# Designing a minibinder for a Spirochaetota Fis family regulator

The target is a sigma-54-dependent Fis family transcriptional regulator from a Spirochaetota bacterium, or possibly one domain of it.

Target sequence: MKDILARILIVDDEDIVLKSCLRVLQKLDYEIDTAYSGQTALDNLEKKKYDIVVTDLMMPGMDGMQLLEEIKKRYPDVIVIIFTGYATVDTTRQALKAGAFDYIPKPFTPDELRNVIDNAVKSLKNKK

Starting binder sequence: DEEKELKRFIKLYGKFTKYDSKLLRAFLKIYESVKDDEELREIFLDYLDLLIYAVLFYSKKGDVKGFEKQQKKSIESLRNEIKEAKEKNQ

The two are predicted to dock like this:
């Protein structure tokens, strides 16, 4: 039986990204849920507490900047991490200024994903 | 299954780059060295999934150089992770 270190919501409209994150992170002591849109992510946040939200910035409908802003307004203790493609340098800066904790470049390695999540989890422990 | 996903990667790789590339051969050699160890094979499969994503990502951009940079980084990280896993099990 494992103690859960964090509850994490992964938000991306690409199934391959969600599947890959689940594969890497489900081996660790995390509870992982996924959402395919910003609105679905907010619906999940209303039903369940999450410690960390990882979201793509470029999604149809409610984009990741909108999601980040709504999360920081409604759930200020939730850590938000963004996925970024390299064509989005300026939007990455905007997200960090808006309160994103960190970013994960796309495409990424398993190590890059785990390291950013681990740093966020360490940040949670320092605030208890 | 892992054999299916590896064949998928090789096909996508060949359509995007050359089949006979040094980086592809290095990646396949790693698979052969770990396929009979369940723990090491699972580490390899994490990297395989994300390299399939990387091929698809860079194929849309027509950016072979970007993919090769990502592949080099992934192979280096994979080698380090396998080494660490072997040391932990000794």
């Amino acid at each position: 039986m494992k103690d859960i270190l964090a509850r994490i919501l992964i938000v991306d409209d690409e199934d391959i990204v969600l599947k890959s994150c689940l594969r890497v992170l489900q081996k660790l002591d995390y509870e992982i849920d996924t959402a395919y849109s910003g609105q679905t992510a907010l619906d999940n946040l209303e039903k369940k507490k999450y410690d960390i939200v990882v979201t793509d910035l470029m999604m149809p409908g409610m984009d990741g900047m909108q999601l980040l802003e709504e999360i920081k307004k409604r759930y200020p203790d939730v850590i938000v991490i963004i996925f970024t493609g390299y064509a989005t340098v300026d939007t990455t800066r905007q997200a960090l200024k808006a309160g994103a904790f960190d970013y994960i470049p796309k495409p990424f390695t398993p190590d890059e994903l785990r390291n950013v999540i681990d740093n966020a989890v360490k940040s949670l422990k320092n605030k208890k | 299954d892992e054999e299916k996903e590896l064949k998928r990667f090789i096909k996508l790789y060949g359509k995007f780059t050359k089949y006979d590339s040094k980086l592809l051969r290095a990646f396949l050699k790693i698979y052969e060295s770990v396929k009979d160890d369940e723990e090491l094979r699972e580490i390899f499969l994490d990297y395989l999934d994300l390299l399939i994503y990387a091929v698809l990502f860079y194929s849309k951009k027509g950016d072979v150089k970007g993919f090769e940079k990502q592949q080099k980084k992934s192979i280096e990280s994979l080698r380090n992770e396998i080494k660490e896993a072997k040391e932990k099990n000794q």

All structures and binding effects here are computed predictions, and none comes from an experiment.

## Trial 1: Glu81 to Tyr

Swapping the binder's Glu81 to Tyr is predicted to diminish binding relative to the starting design. From helix 4, Glu81 forms a salt bridge with the target's Arg114. Tyrosine still rests against that arginine but carries no charge, and the contact probably cannot make up for the lost attraction.

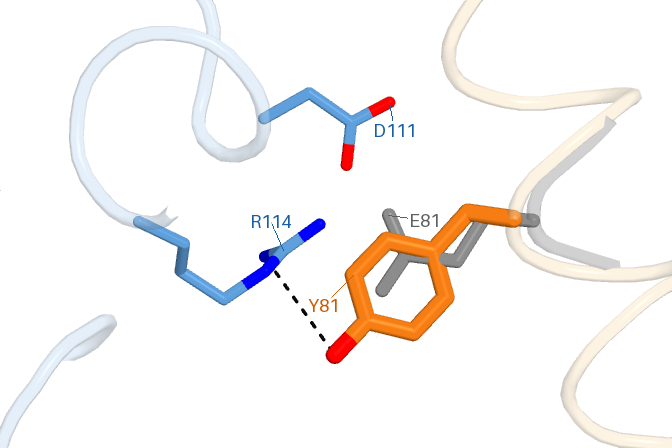
Glu81 to Tyr near the target's Asp111 and Arg114, with the old side chain gray, the new one orange and target residues blue. In every panel, a dashed line is a polar contact in that particular model; only those that persist from model to model count as bonds in the text.

## Trial 2: Tyr53 to Met

With Tyr53 swapped to Met, the binder's predicted binding falls sharply. Tyr53, on helix 3, lies against the target's Ile16, Val17, Lys106 and Pro107. The methionine variant has no reliable placement on the target, which suggests that a flexible, greasy chain cannot replace a broad ring here.

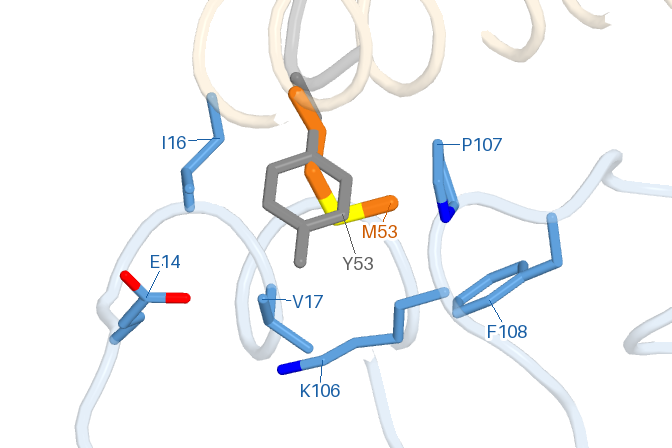
Tyr53 to Met, with target residues including Ile16, Val17, Lys106 and Pro107.

## Trial 3: Asp46 to Gln and Asp63 to Pro

Together, Asp46 to Gln and Asp63 to Pro are predicted to diminish binding greatly. Asp46, on helix 3, pairs with the target's Arg23 and Lys27 and touches Val24 and Pro110. Glutamine contacts Arg23 and Val24 and hydrogen-bonds to Arg114, but the salt bridges go, as does the backbone hydrogen bond between the binder's Glu42 and the target's Lys27.

Losing the charge is a plausible cause. Loop position 63 has no lasting target contact before or after, though proline could still affect the binder's fold.

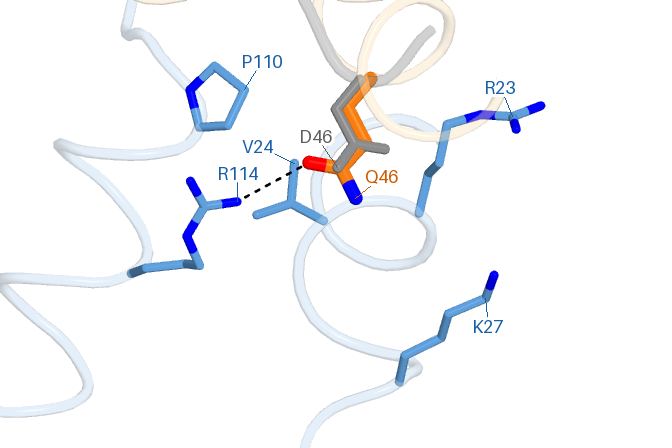
Asp46 to Gln among the target's Arg23, Val24, Lys27, Pro110 and Arg114.

## Trial 4: Leu50 to Ile and Lys73 to Leu

Combining Leu50 to Ile with Lys73 to Leu brings a steep drop in predicted binding. Leu50, on helix 3, nestles against the target's Ser20, Phe108, Thr109 and Pro110, while Lys73, on helix 4, touches Thr109 and forms a salt bridge with Glu112. The variant cannot be placed with confidence. Isoleucine branches nearer the backbone and may fit poorly, and leucine cannot pair with Glu112, so either swap could be responsible.

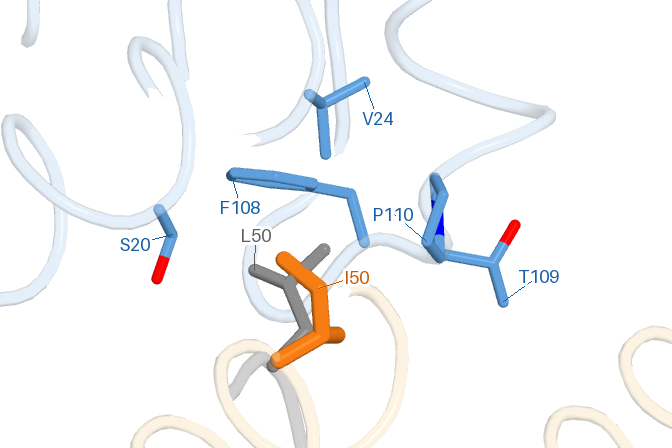
Leu50 to Ile beside the target's Ser20, Val24, Phe108, Thr109 and Pro110.

## Trial 5: Lys73 to Arg

The swap of Lys73 to Arg is predicted to diminish binding. Arginine keeps the salt bridge to the target's Glu112 but gives up the contact with Thr109. Elsewhere, the binder's Lys60 gains a salt bridge to the target's Glu14. Charge alone seems insufficient at position 73, where the fit against Thr109 may also matter.

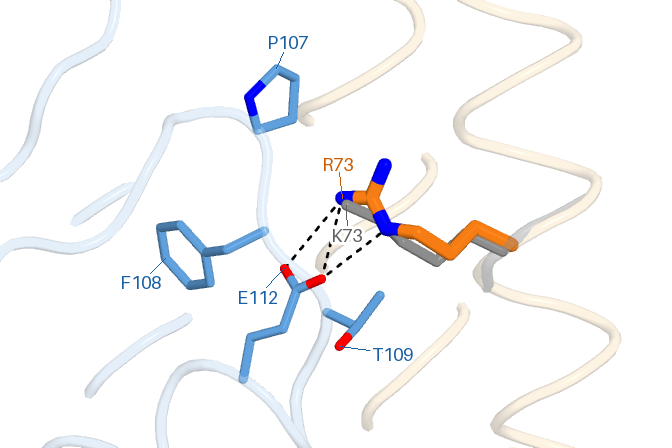
Lys73 to Arg with the target's Pro107, Phe108, Thr109 and Glu112.

## Trial 6: Asp46 to Tyr and Gln70 to Gly

When Asp46 to Tyr accompanies Gln70 to Gly, predicted binding is much weaker. No dependable bound structure emerges. Tyrosine removes the charge facing the target's Arg23 and Lys27. Glycine removes a side chain that leans on the target's Pro107, and it may also loosen helix 4. The two effects cannot be separated.

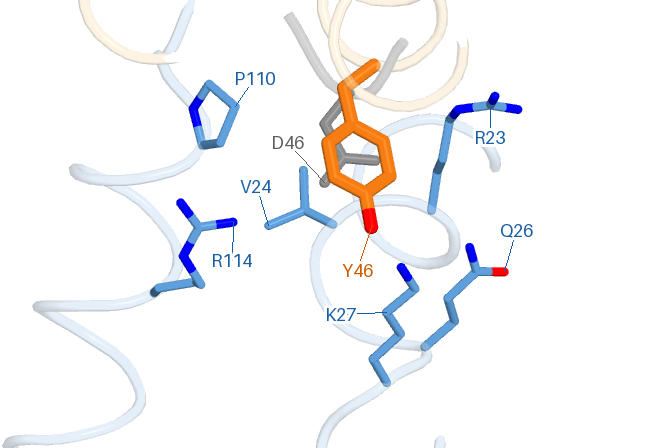
Asp46 to Tyr, with target residues including Arg23, Val24, Lys27 and Pro110.

## Trial 7: Ala54 to Ile

Changing Ala54 to Ile is predicted to diminish binding substantially. The small methyl group of Ala54, on helix 3, sits against the target's Pro107. With isoleucine, the binder's position on the target becomes uncertain, probably because this spot has little room for a bulky, branched side chain.

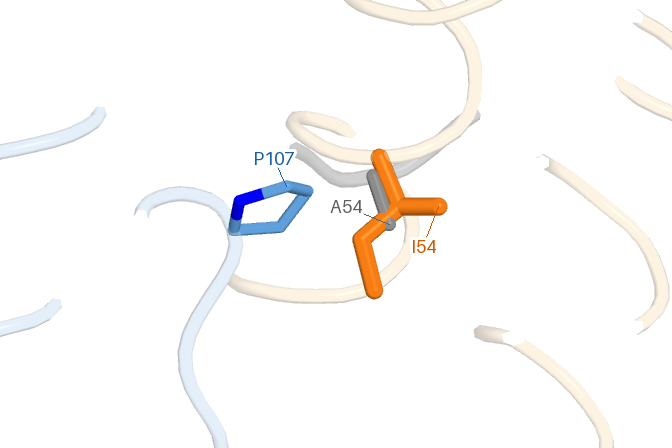
Ala54 to Ile next to the target's Pro107.

## Trial 8: Tyr53 to Glu

Tyr53 to Glu causes a large loss of predicted binding. As with methionine, no convincing complex forms. Glutamate might seem a partner for the target's Lys106, but it replaces a ring that also covers the nonpolar Ile16, Val17 and Pro107. Both swaps point to a need for that broad aromatic surface.

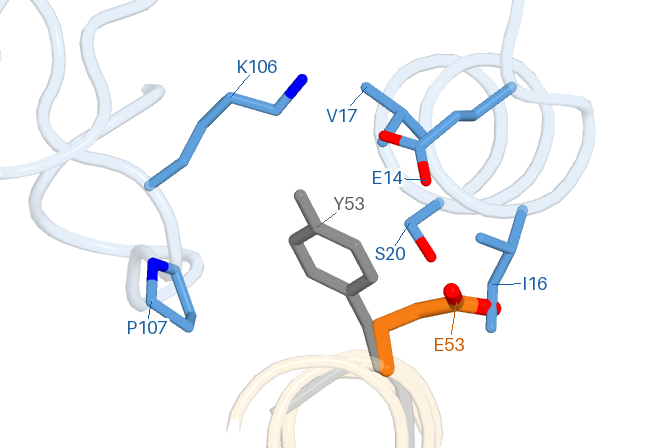
Tyr53 to Glu, overlaid on the earlier design's pose, near target residues including Ile16, Val17, Lys106 and Pro107.

## Trial 9: Leu45 to Lys and Asp63 to Gly

The pair Leu45 to Lys and Asp63 to Gly is predicted to diminish binding markedly. On helix 3, lysine touches the target's Arg23 just as leucine does, and position 63 still makes no persistent target contact. The binder's Glu42 even gains a backbone hydrogen bond with Arg23. These contacts do not explain the drop. Repulsion between lysine and arginine is one possibility, and a more flexible loop is another.

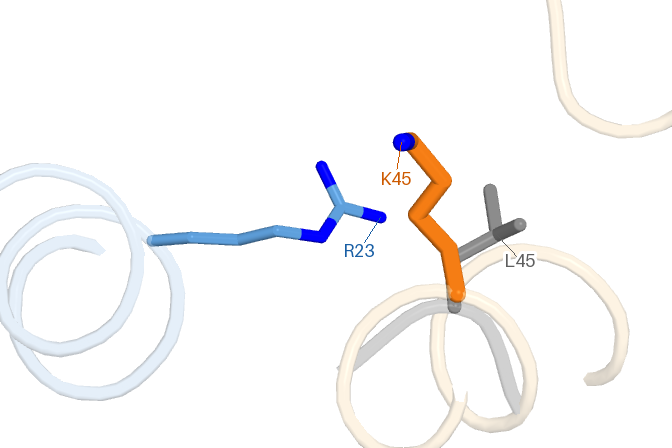
Leu45 to Lys alongside the target's Arg23.

## Trial 10: Glu81 to Lys

Replacing Glu81 with Lys is predicted to diminish binding severely. The swap puts a positive charge where an acid paired with the target's Arg114, and the variant finds no trustworthy binding position. Neutral tyrosine costs less than this reversal, consistent with a preference for negative charge here.

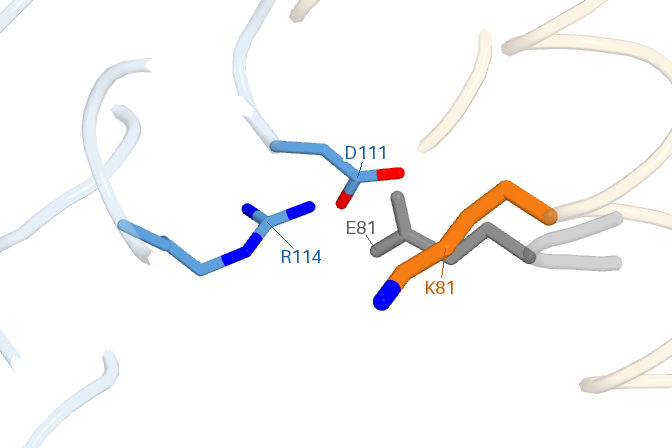
Glu81 to Lys near the target's Asp111 and Arg114.

## Trial 11: Glu42 to Thr and Ser74 to Glu

A design carrying Glu42 to Thr and Ser74 to Glu has far weaker predicted binding. Glu42, on helix 3, forms salt bridges with the target's Arg23 and Lys27, plus a backbone hydrogen bond with Lys27. Ser74, on helix 4, only grazes the target's Thr109. The new complex is too uncertain to interpret. Threonine cannot supply the salt bridges, though the larger, charged residue at 74 may share the blame.

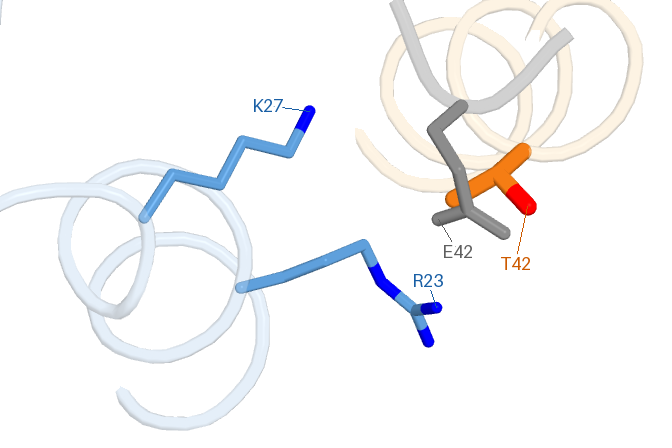
Glu42 to Thr beside the target's Arg23 and Lys27.

## Trial 12: Glu42 to Arg

On its own, Glu42 to Arg is predicted to diminish binding heavily. Arginine loses the salt bridges and hydrogen bond, and merely brushes the target's Lys27. The binder's Leu45 also leaves the target's Arg23, and the binder's Phe57 leaves the target's Lys106. A positive side chain is probably repelled by the basic Arg23 and Lys27.

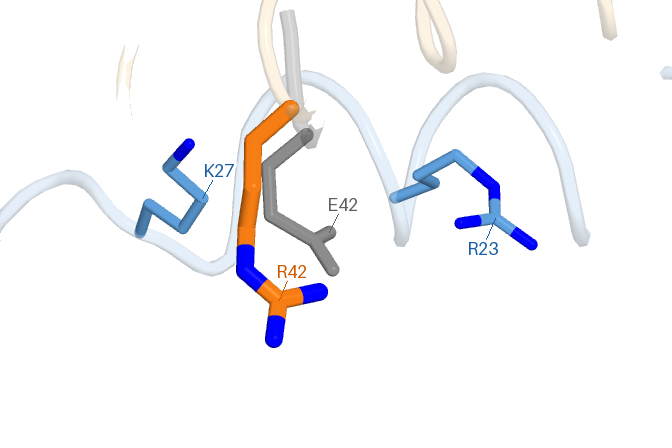
Glu42 to Arg with the target's Arg23 and Lys27.

## Trial 13: Glu42 to Leu

Swapping Glu42 to Leu lowers predicted binding by a wide margin. Leucine makes only faint contact with the target's Lys27, and the target's Arg23 loses both its contact with the binder's Leu45 and its salt bridge with the binder's Asp46. Since a neutral residue also fares badly, the acid itself appears important, perhaps helping to hold neighboring contacts in place.

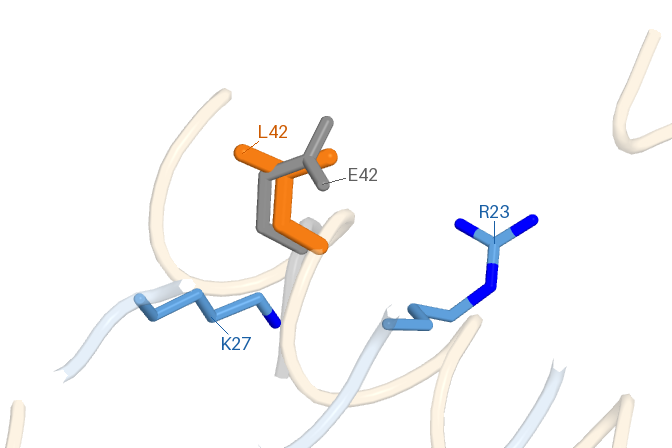
Glu42 to Leu near the target's Arg23 and Lys27.

## Trial 14: Asp49 to Ala

The swap of Asp49 to Ala is predicted to boost binding, and the variant replaces the starting design as the best design so far. Asp49, on helix 3, lies against the target's Arg23 and forms a salt bridge with it, whereas alanine just skims Ser20 and Arg23. The binder's Asp46 gains a salt bridge to the target's Arg114. However, the binder's Leu45 and Leu50 lose contact with the target's Arg23 and Thr109, respectively, and its Glu81 comes close to the target's like-charged Asp111.

These mixed changes offer no clear explanation. With the binder's Glu42 and Asp46 already serving Arg23, another acid may be redundant, and alanine generally favors a helix.

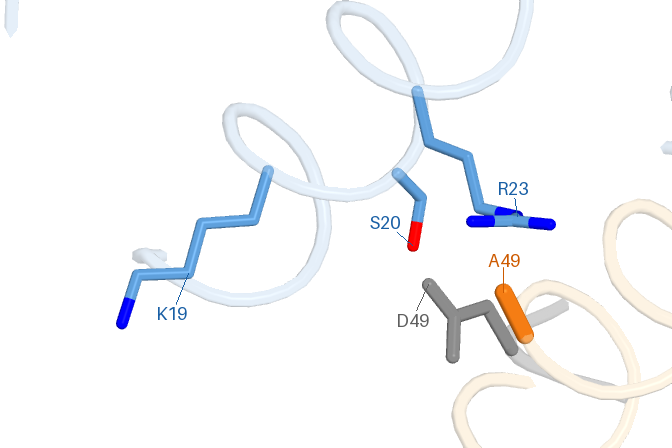
Asp49 to Ala beside the target's Lys19, Ser20 and Arg23.

## Trial 15: Tyr47 to Phe and Leu50 to Lys

Added to the Ala49 design, Tyr47 to Phe and Leu50 to Lys are predicted to diminish binding considerably. Tyr47, on helix 3, rests on the target's Pro110, and Leu50 meets Ser20, Phe108 and Pro110. The variant has no well-defined docking position. Putting lysine's charge against this largely nonpolar patch is the likelier problem, but the loss of the tyrosine hydroxyl is not tested alone.

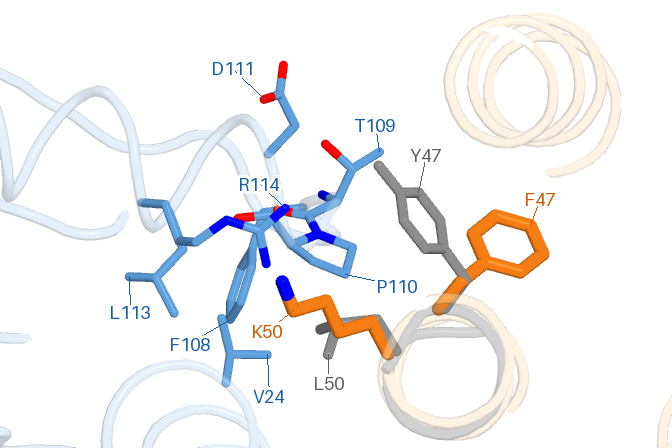
Leu50 to Lys and Tyr47 to Phe, overlaid on the earlier design's pose, near target residues including Val24, Phe108, Thr109 and Pro110.

## Trial 16: Asp46 to Trp and Ser74 to Asn

With Asp46 to Trp and Ser74 to Asn, predicted binding falls well below that of the best design so far. In that design, Asp46 pairs with the target's Arg23, Lys27 and Arg114, while Ser74 hardly reaches Thr109. The variant yields no credible complex. Tryptophan is bulky and uncharged, which probably suits this basic cluster poorly, although asparagine may contribute too.

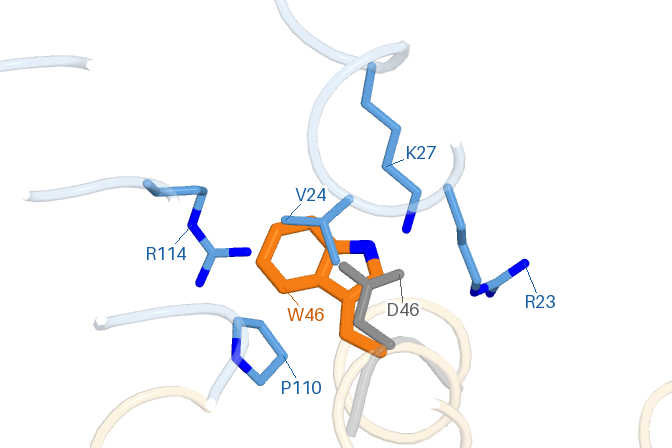
Asp46 to Trp, overlaid on the earlier design's pose, among the target's Arg23, Val24, Lys27, Pro110 and Arg114.

## Trial 17: Glu42 to Asp and Leu50 to Phe

Glu42 to Asp together with Leu50 to Phe is predicted to boost binding over the Ala49 design, and both swaps are kept. Aspartate preserves the salt bridges to the target's Arg23 and Lys27, while the backbone hydrogen bond moves from Lys27 to Arg23. Phenylalanine retains leucine's contacts with the target's Ser20, Phe108 and Pro110 and extends to Val24, Thr109 and Leu113. The binder's Asp46 loses its salt bridge to the target's Arg114.

Fuller coverage of the nonpolar patch is a plausible reason for the gain, but neither swap can be credited alone.

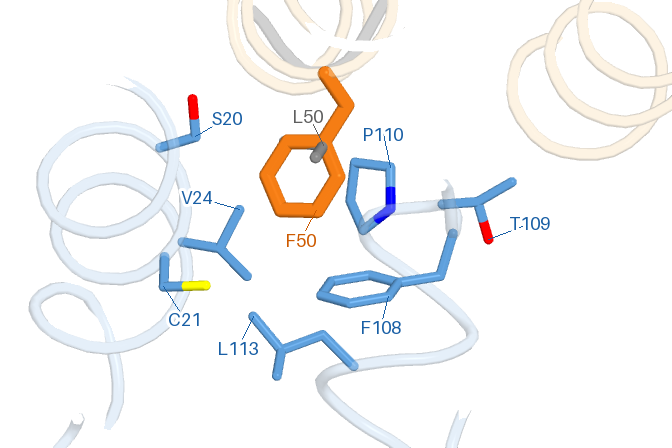
Leu50 to Phe among the target's Ser20, Cys21, Val24, Phe108, Thr109, Pro110 and Leu113.

## What the target wants from a binder

The best design overall carries Glu42 to Asp, Asp49 to Ala and Leu50 to Phe. It is predicted to bind better than the starting design, with a confidently modelled interface.

Final binder sequence: DEEKELKRFIKLYGKFTKYDSKLLRAFLKIYESVKDDEELRDIFLDYLAFLIYAVLFYSKKGDVKGFEKQQKKSIESLRNEIKEAKEKNQ

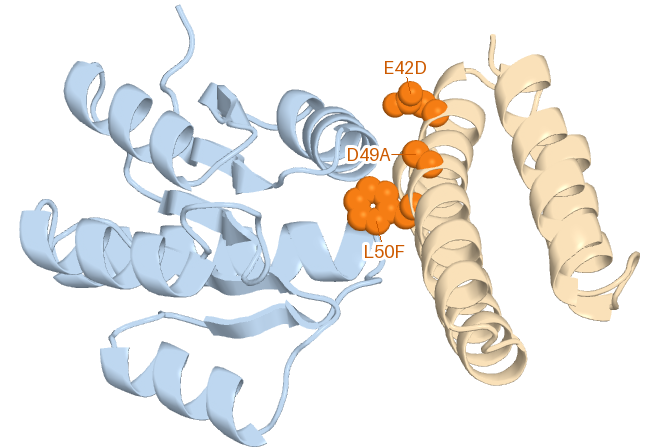
The final complex, with the target pale blue, the binder pale orange and side chains that differ from the start as orange spheres.

The predictions favor acids at binder positions 42 and 46, facing the target's Arg23 and Lys27, though the evidence for 46 comes only from paired swaps. At nearby 49, alanine does better than aspartate, so not every salt bridge is worth keeping.

In the center, they favor a large nonpolar residue at 50, an aromatic ring at 53 and a small residue at 54. The binder's Tyr47, Phe57, Tyr58 and Gln70 complete the contact around the target's Pro107 and Pro110, but none is tested alone. On helix 4, lysine at 73 suits the target's Thr109 and Glu112, and glutamate at 81 suits Arg114 despite the nearby Asp111.

The predictions argue against neutralizing or reversing the acids at 42, 46 and 81, putting charge at 50 or 53, removing the ring at 53, and adding bulk at 54.